# Nanobody edits at a polar surface of an S4 domain protein

A surface of threonines, glutamates, amides and exposed backbone offers a binder little hydrophobic area to bury, and each polar group it covers needs a partner to replace water. The site studied here, on an S4 domain protein from Eubacteriales, posed this problem for a nanobody. All structures and binding outcomes were computed rather than measured.

Target sequence: MKEVKRVFIDTDFIKLDNLLKLGGIVQTGGQAKVMIQNGEVTLNGYTCEMRNKKIKNGDKVETPNHIIEVYYK

Starting nanobody: QVQLVESGGGLVQAEGSLRLSCLVSGDLFSRRSVGWYRQAPGKQREFVARISPGGNTYYADSVRGRFTISKDNSKKTLYLQMGSLQPEDTAVYYCRLYGPDSYWGQGTQVTVSS

The two are predicted to dock like this:
């Protein structure tokens, strides 16, 4: 069962690579880039290979070991 | 459970063509990137091509211009059209369903004779 992390943002969106860093999934942008571009990340069930994808309120991002749920403050 | 089954491999002469297929069970096919890898004897498995859910395609430099990846969501089938084949294309070809939990087929042998 994957760990669920809830991330709250006070902007209109957060870029996918920044979300993975903010959520503690990876330590660096380079690590985020590798994970995303290797096709290991889904956004709302769809594989997303775009590190600059805009993630918004209600989006669900899944990685190998975590699920990230994004909410507006 | 997701299963991937490759077919279409075989022996072909240099400069020949071959079409590989990969049938993917389950409901994830249209939502995931899918692609092809290959492994030649004594070498590591390497990326060949992939196609995103939105239809964008990506190719390794060694196959660009010679191979064409495509898919048919209604048939849950991934294809690789291989043209201008050379002996160095000899490998076991694997299909992959991308995602947090990647799935792989068992592979199909392609042998290109000179």

Residues are numbered sequentially along each chain, not by an antibody scheme. At the start, the nanobody's CDR1 loop lay along target T42, Y46 and T47, CDR2 reached target E49, and CDR3 covered target N38 to E40, T42, E62 and T63. A script chose the edits, all in the binder, and each candidate was built from and compared with the current lead, initially the starting nanobody.

## CDR1 and the CDR3 proline

S30->L/R31->I came out far behind in the prediction. Binder S30 had grazed target Y46, while R31 had rested against that ring and shared a backbone hydrogen bond with target T47. The candidate had no reliable pose, so its new contacts were unknown. Branched isoleucine may have been a poor substitute for arginine's long, flexible chain.

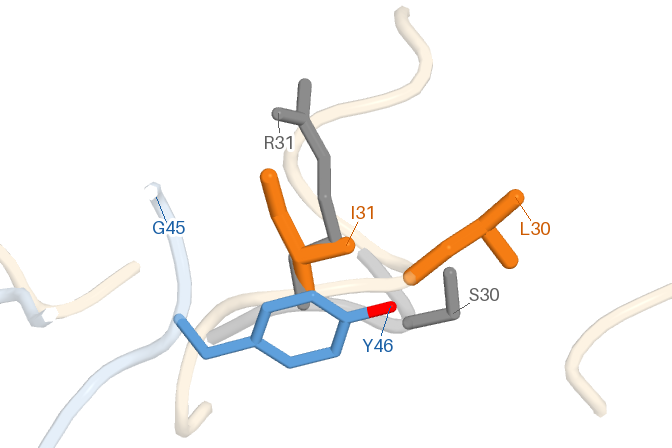
Binder edits S30->L/R31->I are shown with old side chains in gray, new ones in orange, and target G45 and Y46 in blue. Only one of the repeated predictions is pictured each time, with dashes for its possible hydrogen bonds; the text counts only contacts that most of the models share.

With R32->H/P100->R, predicted affinity decreased sharply. Binder R32 had lain against target T42, and P100 had nestled among target E40, T42, E62 and T63. Arginine might seem suited to the glutamates, but no dependable complex emerged, perhaps because proline's compact shape mattered more than charge.

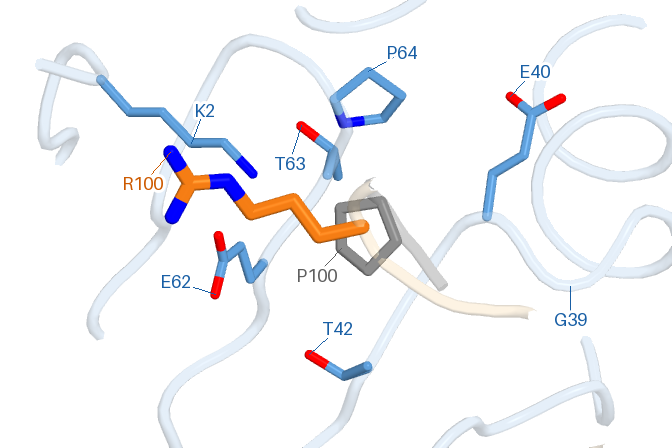
P100->R is overlaid on the earlier pose, near target E40, T42, E62 and T63.

The modelled interaction became much weaker with P53->S/P100->R. Binder P53 had only brushed target Y46 and T47, whereas P100 had packed closely. The binding position was again uncertain, and the shared arginine edit was the likelier cause, although it was never tested alone.

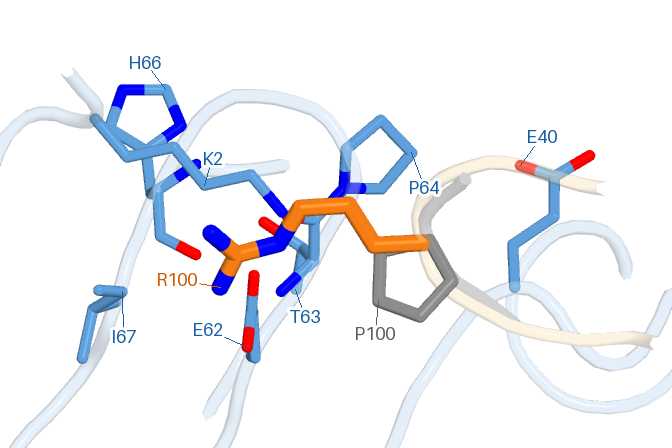
P100->R is superimposed on the earlier pose beside target K2, E40, E62 and P64.

R31->L/T57->A greatly decreased predicted affinity and left the complex poorly defined. Binder T57 had made no lasting contact with the target, so suspicion fell on position 31, where leucine may not have reproduced arginine's fit against target Y46.

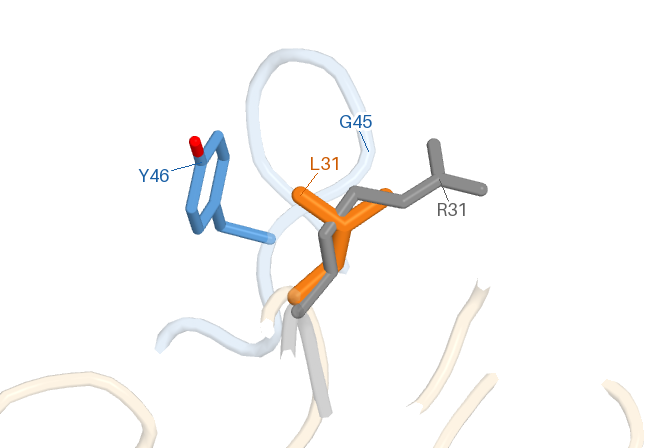
R31->L is shown beside target G45 and Y46.

R50->N/P100->T also fell far behind in the prediction. It removed both the arginine that had formed a salt bridge with target E49 and the proline seated by target E62 and T63. Without a trustworthy pose, neither loss could be singled out.

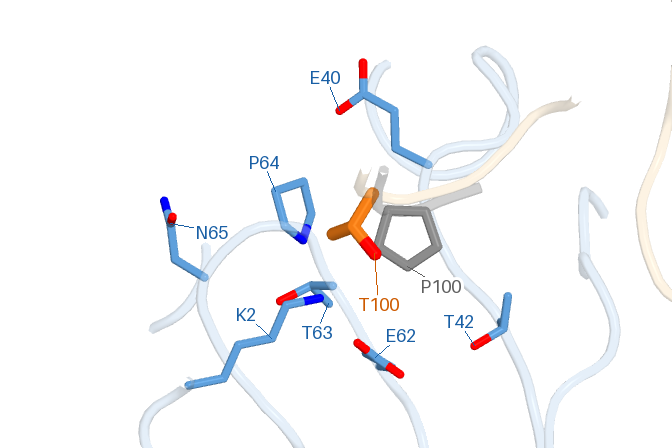
P100->T is placed on the earlier pose among target E40, T42, E62 and T63.

For R31->K/R32->L, the modelled interaction was much weaker, with no settled binding geometry. The binder's arginines had lain against target Y46 and T42, respectively. Lysine kept the charge at position 31 but lacked the flat guanidinium group that can stack on an aromatic ring, though the leucine could also have been responsible.

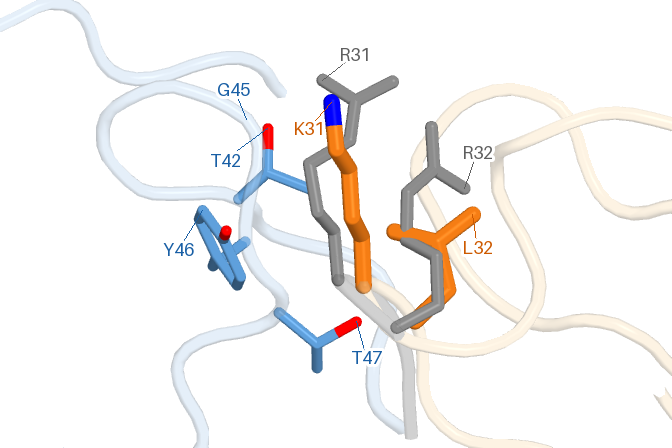
R31->K/R32->L is shown with target T42, Y46 and T47.

## Positions facing target N38, G39 and E49

R50->S/Y98->A came out ahead in the prediction. Binder S50 gave up the salt bridge to target E49, and A98 kept the tyrosine's contact with target G39 but not with N38. These losses did not explain the gain, although a smaller side chain may have let CDR3 settle more easily. Both edits were carried forward in the current lead.

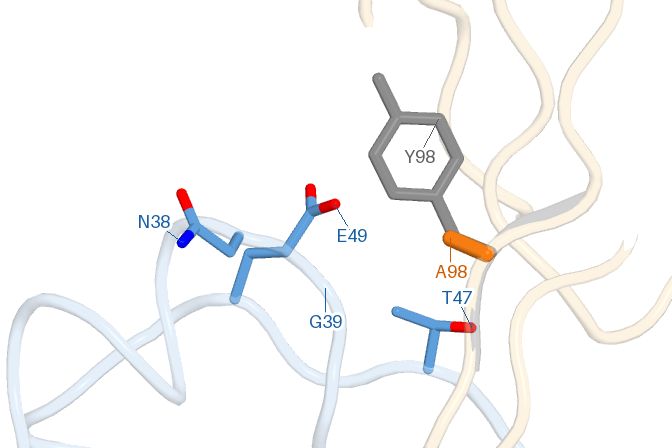
Y98->A is shown near target N38, G39, T47 and E49.

Predicted affinity decreased steeply with R96->K/P100->Y, and the nanobody could not be placed reliably. Binder R96 had donated a hydrogen bond to the backbone of target N38. The shorter lysine may have missed that partner, or tyrosine may have been too bulky for the proline's place.

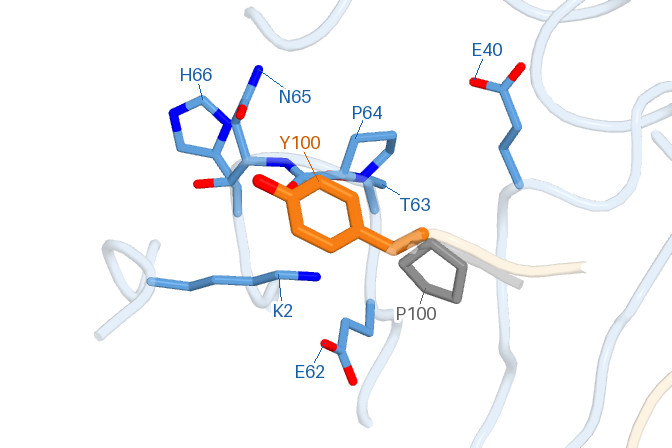
P100->Y is overlaid on the earlier pose beside target K2, E40, E62 and T63.

V34->T/S50->R made the modelled interaction weaker. Binder position 34 had no persistent target contact as either residue, while R50 regained its packing and salt bridge with target E49. Restoring that ion pair was therefore no guarantee of improvement. Exposed salt bridges often contribute little, and threonine could have disturbed the nanobody's own packing.

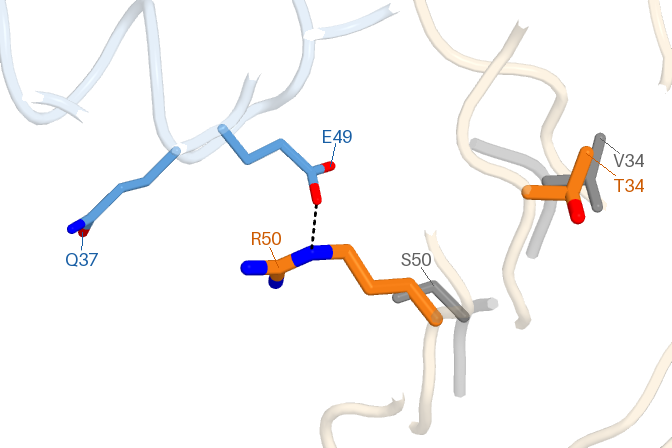
V34->T/S50->R is shown with target Q37 and E49.

## The loops along target T42 and T47

R32->N/S33->H came out far behind the current lead in the prediction. Binder R32 had contacted target T42, while S33 had packed against target T47 and hydrogen-bonded to both T47, through backbone, and E49. No credible pose remained, possibly because a rigid imidazole fitted poorly where serine had sat.

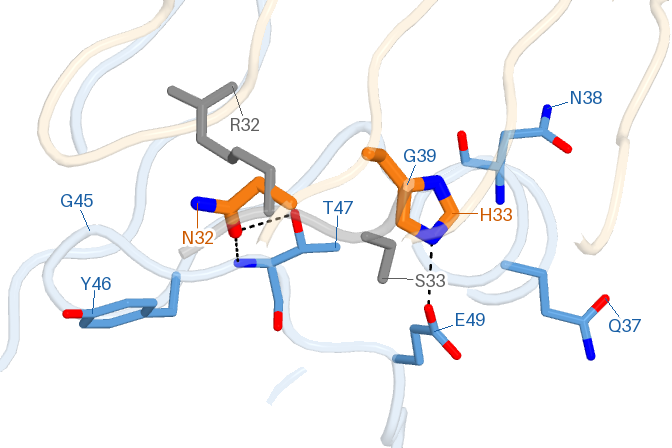
R32->N/S33->H is shown near target N38, Y46, T47 and E49.

With R96->I/P100->F, the modelled interaction weakened greatly and the arrangement became uncertain. Isoleucine's side chain could not replace the hydrogen bond from binder R96 to target N38. Phenylalanine also put a large ring where proline had met a polar patch, so either edit could have contributed.

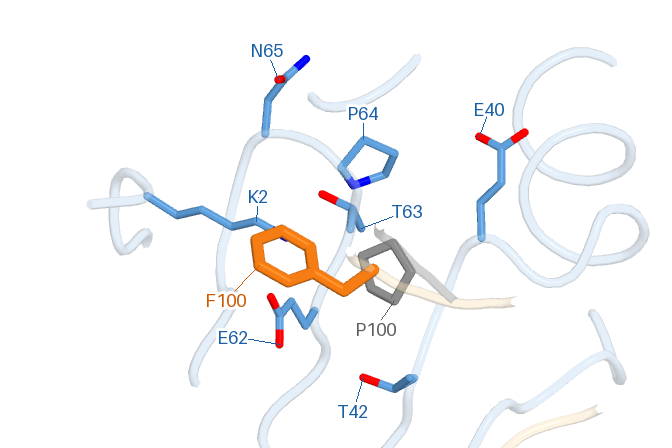
P100->F is superimposed on the earlier pose among target E40, T42, E62 and T63.

R31->S/S33->Q produced a large decrease in predicted affinity. Both binder positions had made backbone hydrogen bonds with target T47, and serine offered much less surface than arginine for covering target Y46. The candidate's placement was too doubtful to show what glutamine did.

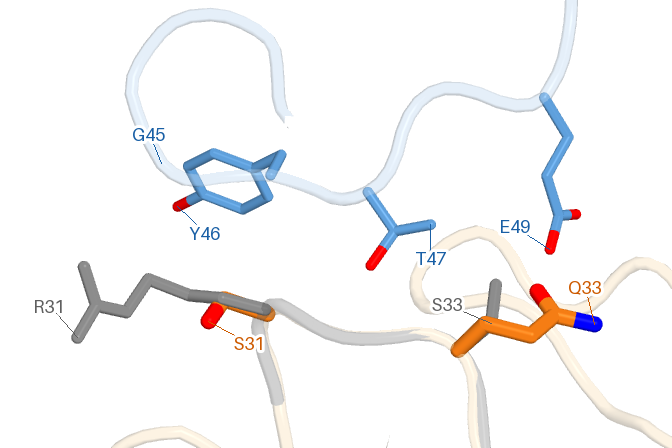
R31->S/S33->Q is laid over the earlier pose beside target Y46, T47 and E49.

The prediction put P53->E/P100->I far behind, without a well-defined complex. Glutamate replaced a light touch on target Y46 and T47 with a negative charge near an acidic surface. Isoleucine kept binder position 100 nonpolar but lacked the ring that may have held CDR3 in shape.

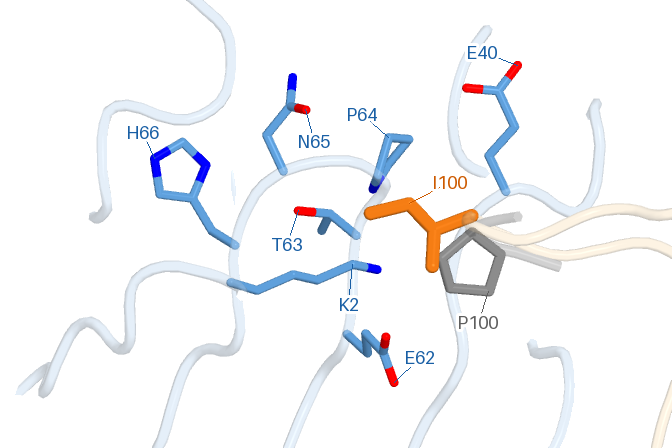
P100->I is placed on the earlier pose near target E40, E62, T63 and P64.

S30->D/P100->V made the modelled interaction much weaker and yielded no dependable pose. Binder S30 had been marginal against target Y46, and valine is close to proline in size. This suggested that size alone was insufficient at position 100, although the added aspartate could also have hurt.

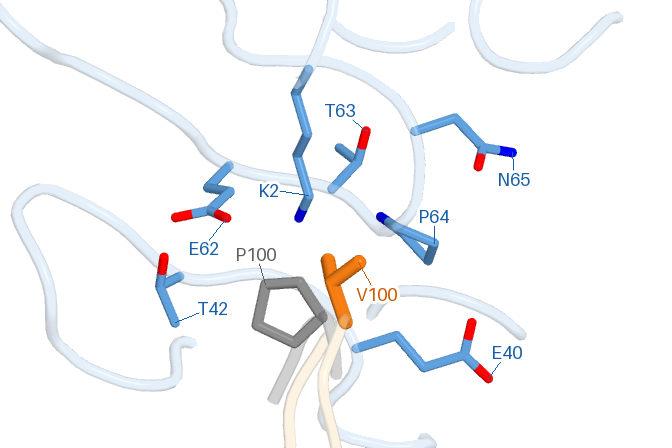
P100->V is overlaid on the earlier pose with target E40, T42, E62 and T63.

With R32->H/S33->Q, predicted affinity increased. Binder H32 kept the contact with target T42 and added packing on T47. Binder Q33 retained the packing and backbone hydrogen bond at target T47 but lost serine's bond to E49, and binder P100 lost contact with target E40. Fuller coverage of T47 may have outweighed these losses. Each edit had earlier appeared in a losing candidate, which pointed toward their former partners, P100->R and R31->S, as the harmful changes. This candidate became the current lead.

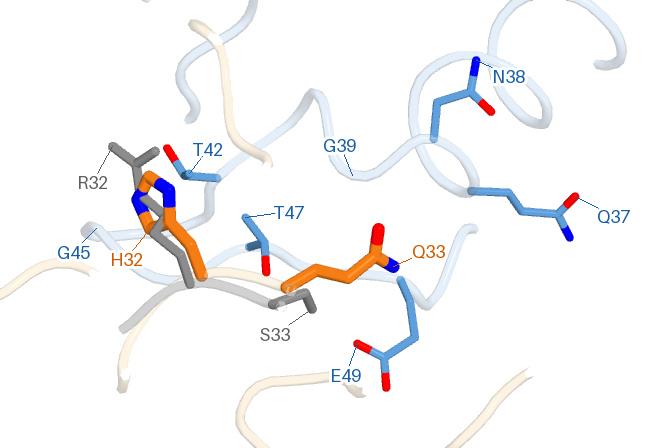
R32->H/S33->Q is shown with target Q37, T42, T47 and E49.

## CDR2 and the neighbouring backbone contacts

S52->D/G99->L fell far behind in the prediction and could not be positioned with confidence. Binder G99 had shared a backbone hydrogen bond with target G39, a close approach that leucine may have obstructed. Binder S52 had skimmed target E49, which an aspartate might repel.

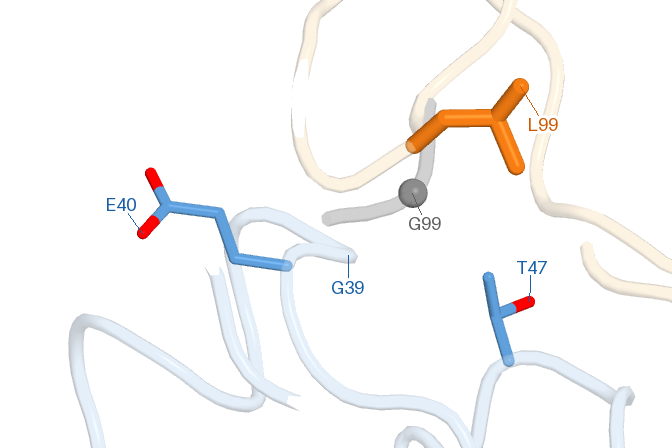
G99->L is superimposed on the earlier pose beside target G39, E40 and T47.

R31->M/N56->K sharply decreased predicted affinity. In the current lead, binder N56 had hydrogen-bonded to target E49, and R31 had still covered target Y46. Lysine near a glutamate and methionine near a ring were both chemically plausible, yet no reliable pose resulted, as with every other replacement of R31.

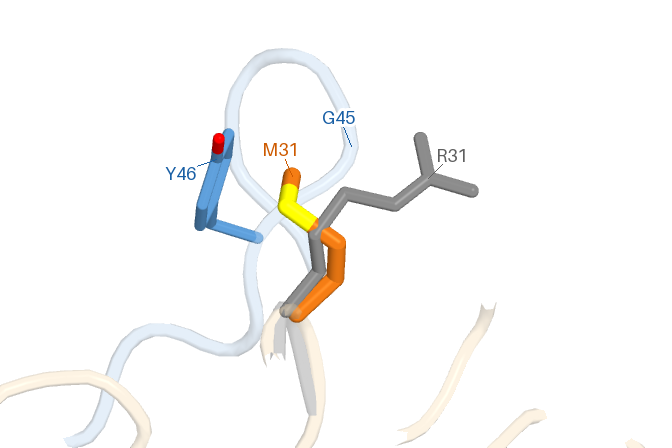
R31->M is laid over the earlier pose next to target G45 and Y46.

The modelled interaction got stronger with S50->R/P53->S. This time binder R50 only brushed target Q37 and formed no salt bridge. Binder S53 traded proline's packing on target Y46 for light contact with Y46, T47 and E49, while binder Q33 gained a hydrogen bond to the backbone of target Q37. The benefit may thus have come indirectly, from a small shift of the loops. Both edits were kept.

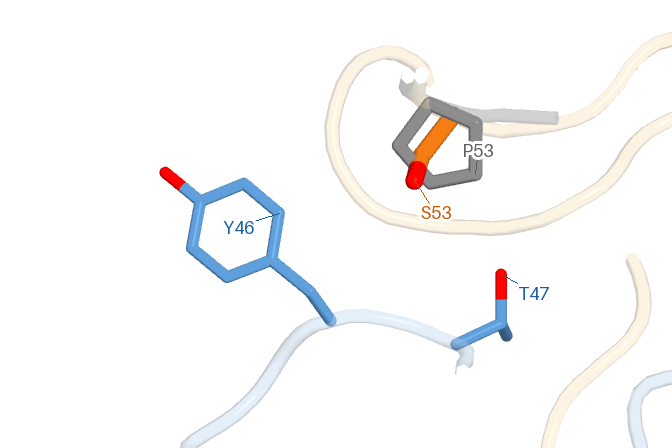
P53->S is shown beside target Y46 and T47.

## The whole interface

The best design carried R32->H/S33->Q/P53->S/Y98->A, with position 50 back at its original arginine. It came out far ahead of the starting nanobody in the prediction, and its interface was modelled with confidence.

Final nanobody: QVQLVESGGGLVQAEGSLRLSCLVSGDLFSRHQVGWYRQAPGKQREFVARISSGGNTYYADSVRGRFTISKDNSKKTLYLQMGSLQPEDTAVYYCRLAGPDSYWGQGTQVTVSS

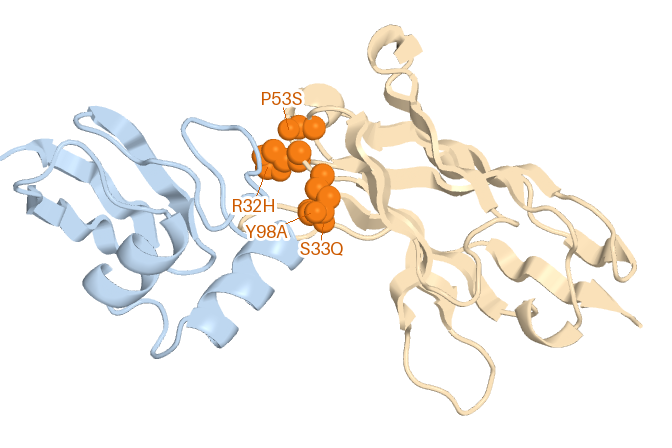
The final complex is shown with the target in pale blue, the binder in pale orange, and side chains that differ from the start as orange spheres.

The predictions favored a binder that paired with the target's exposed backbone. Binder R31 and G99 bonded through their own backbones to target T47 and G39, while binder Q33 and R96 reached the backbone of target Q37 and N38. Packing came from a long arginine at binder position 31 against target Y46 and a compact proline at position 100 against target T42, E62 and T63.

Around these contacts, the predictions favored histidine at binder position 32 over the target's threonines, a flexible glutamine at 33 that also bonded to target T47 and E49 in the final design, and a small alanine at 98 beside target G39. Serine at binder position 53 was favored together with arginine at 50, and a salt bridge to target E49 was dispensable.

The changes to avoid were replacements of binder R31 or P100 and, on thinner evidence, R96 or G99. Because edits always came in pairs, these assignments remained inferences, but the predictions consistently favored keeping those residues over adding hydrophobic bulk or apparently complementary charge in their place.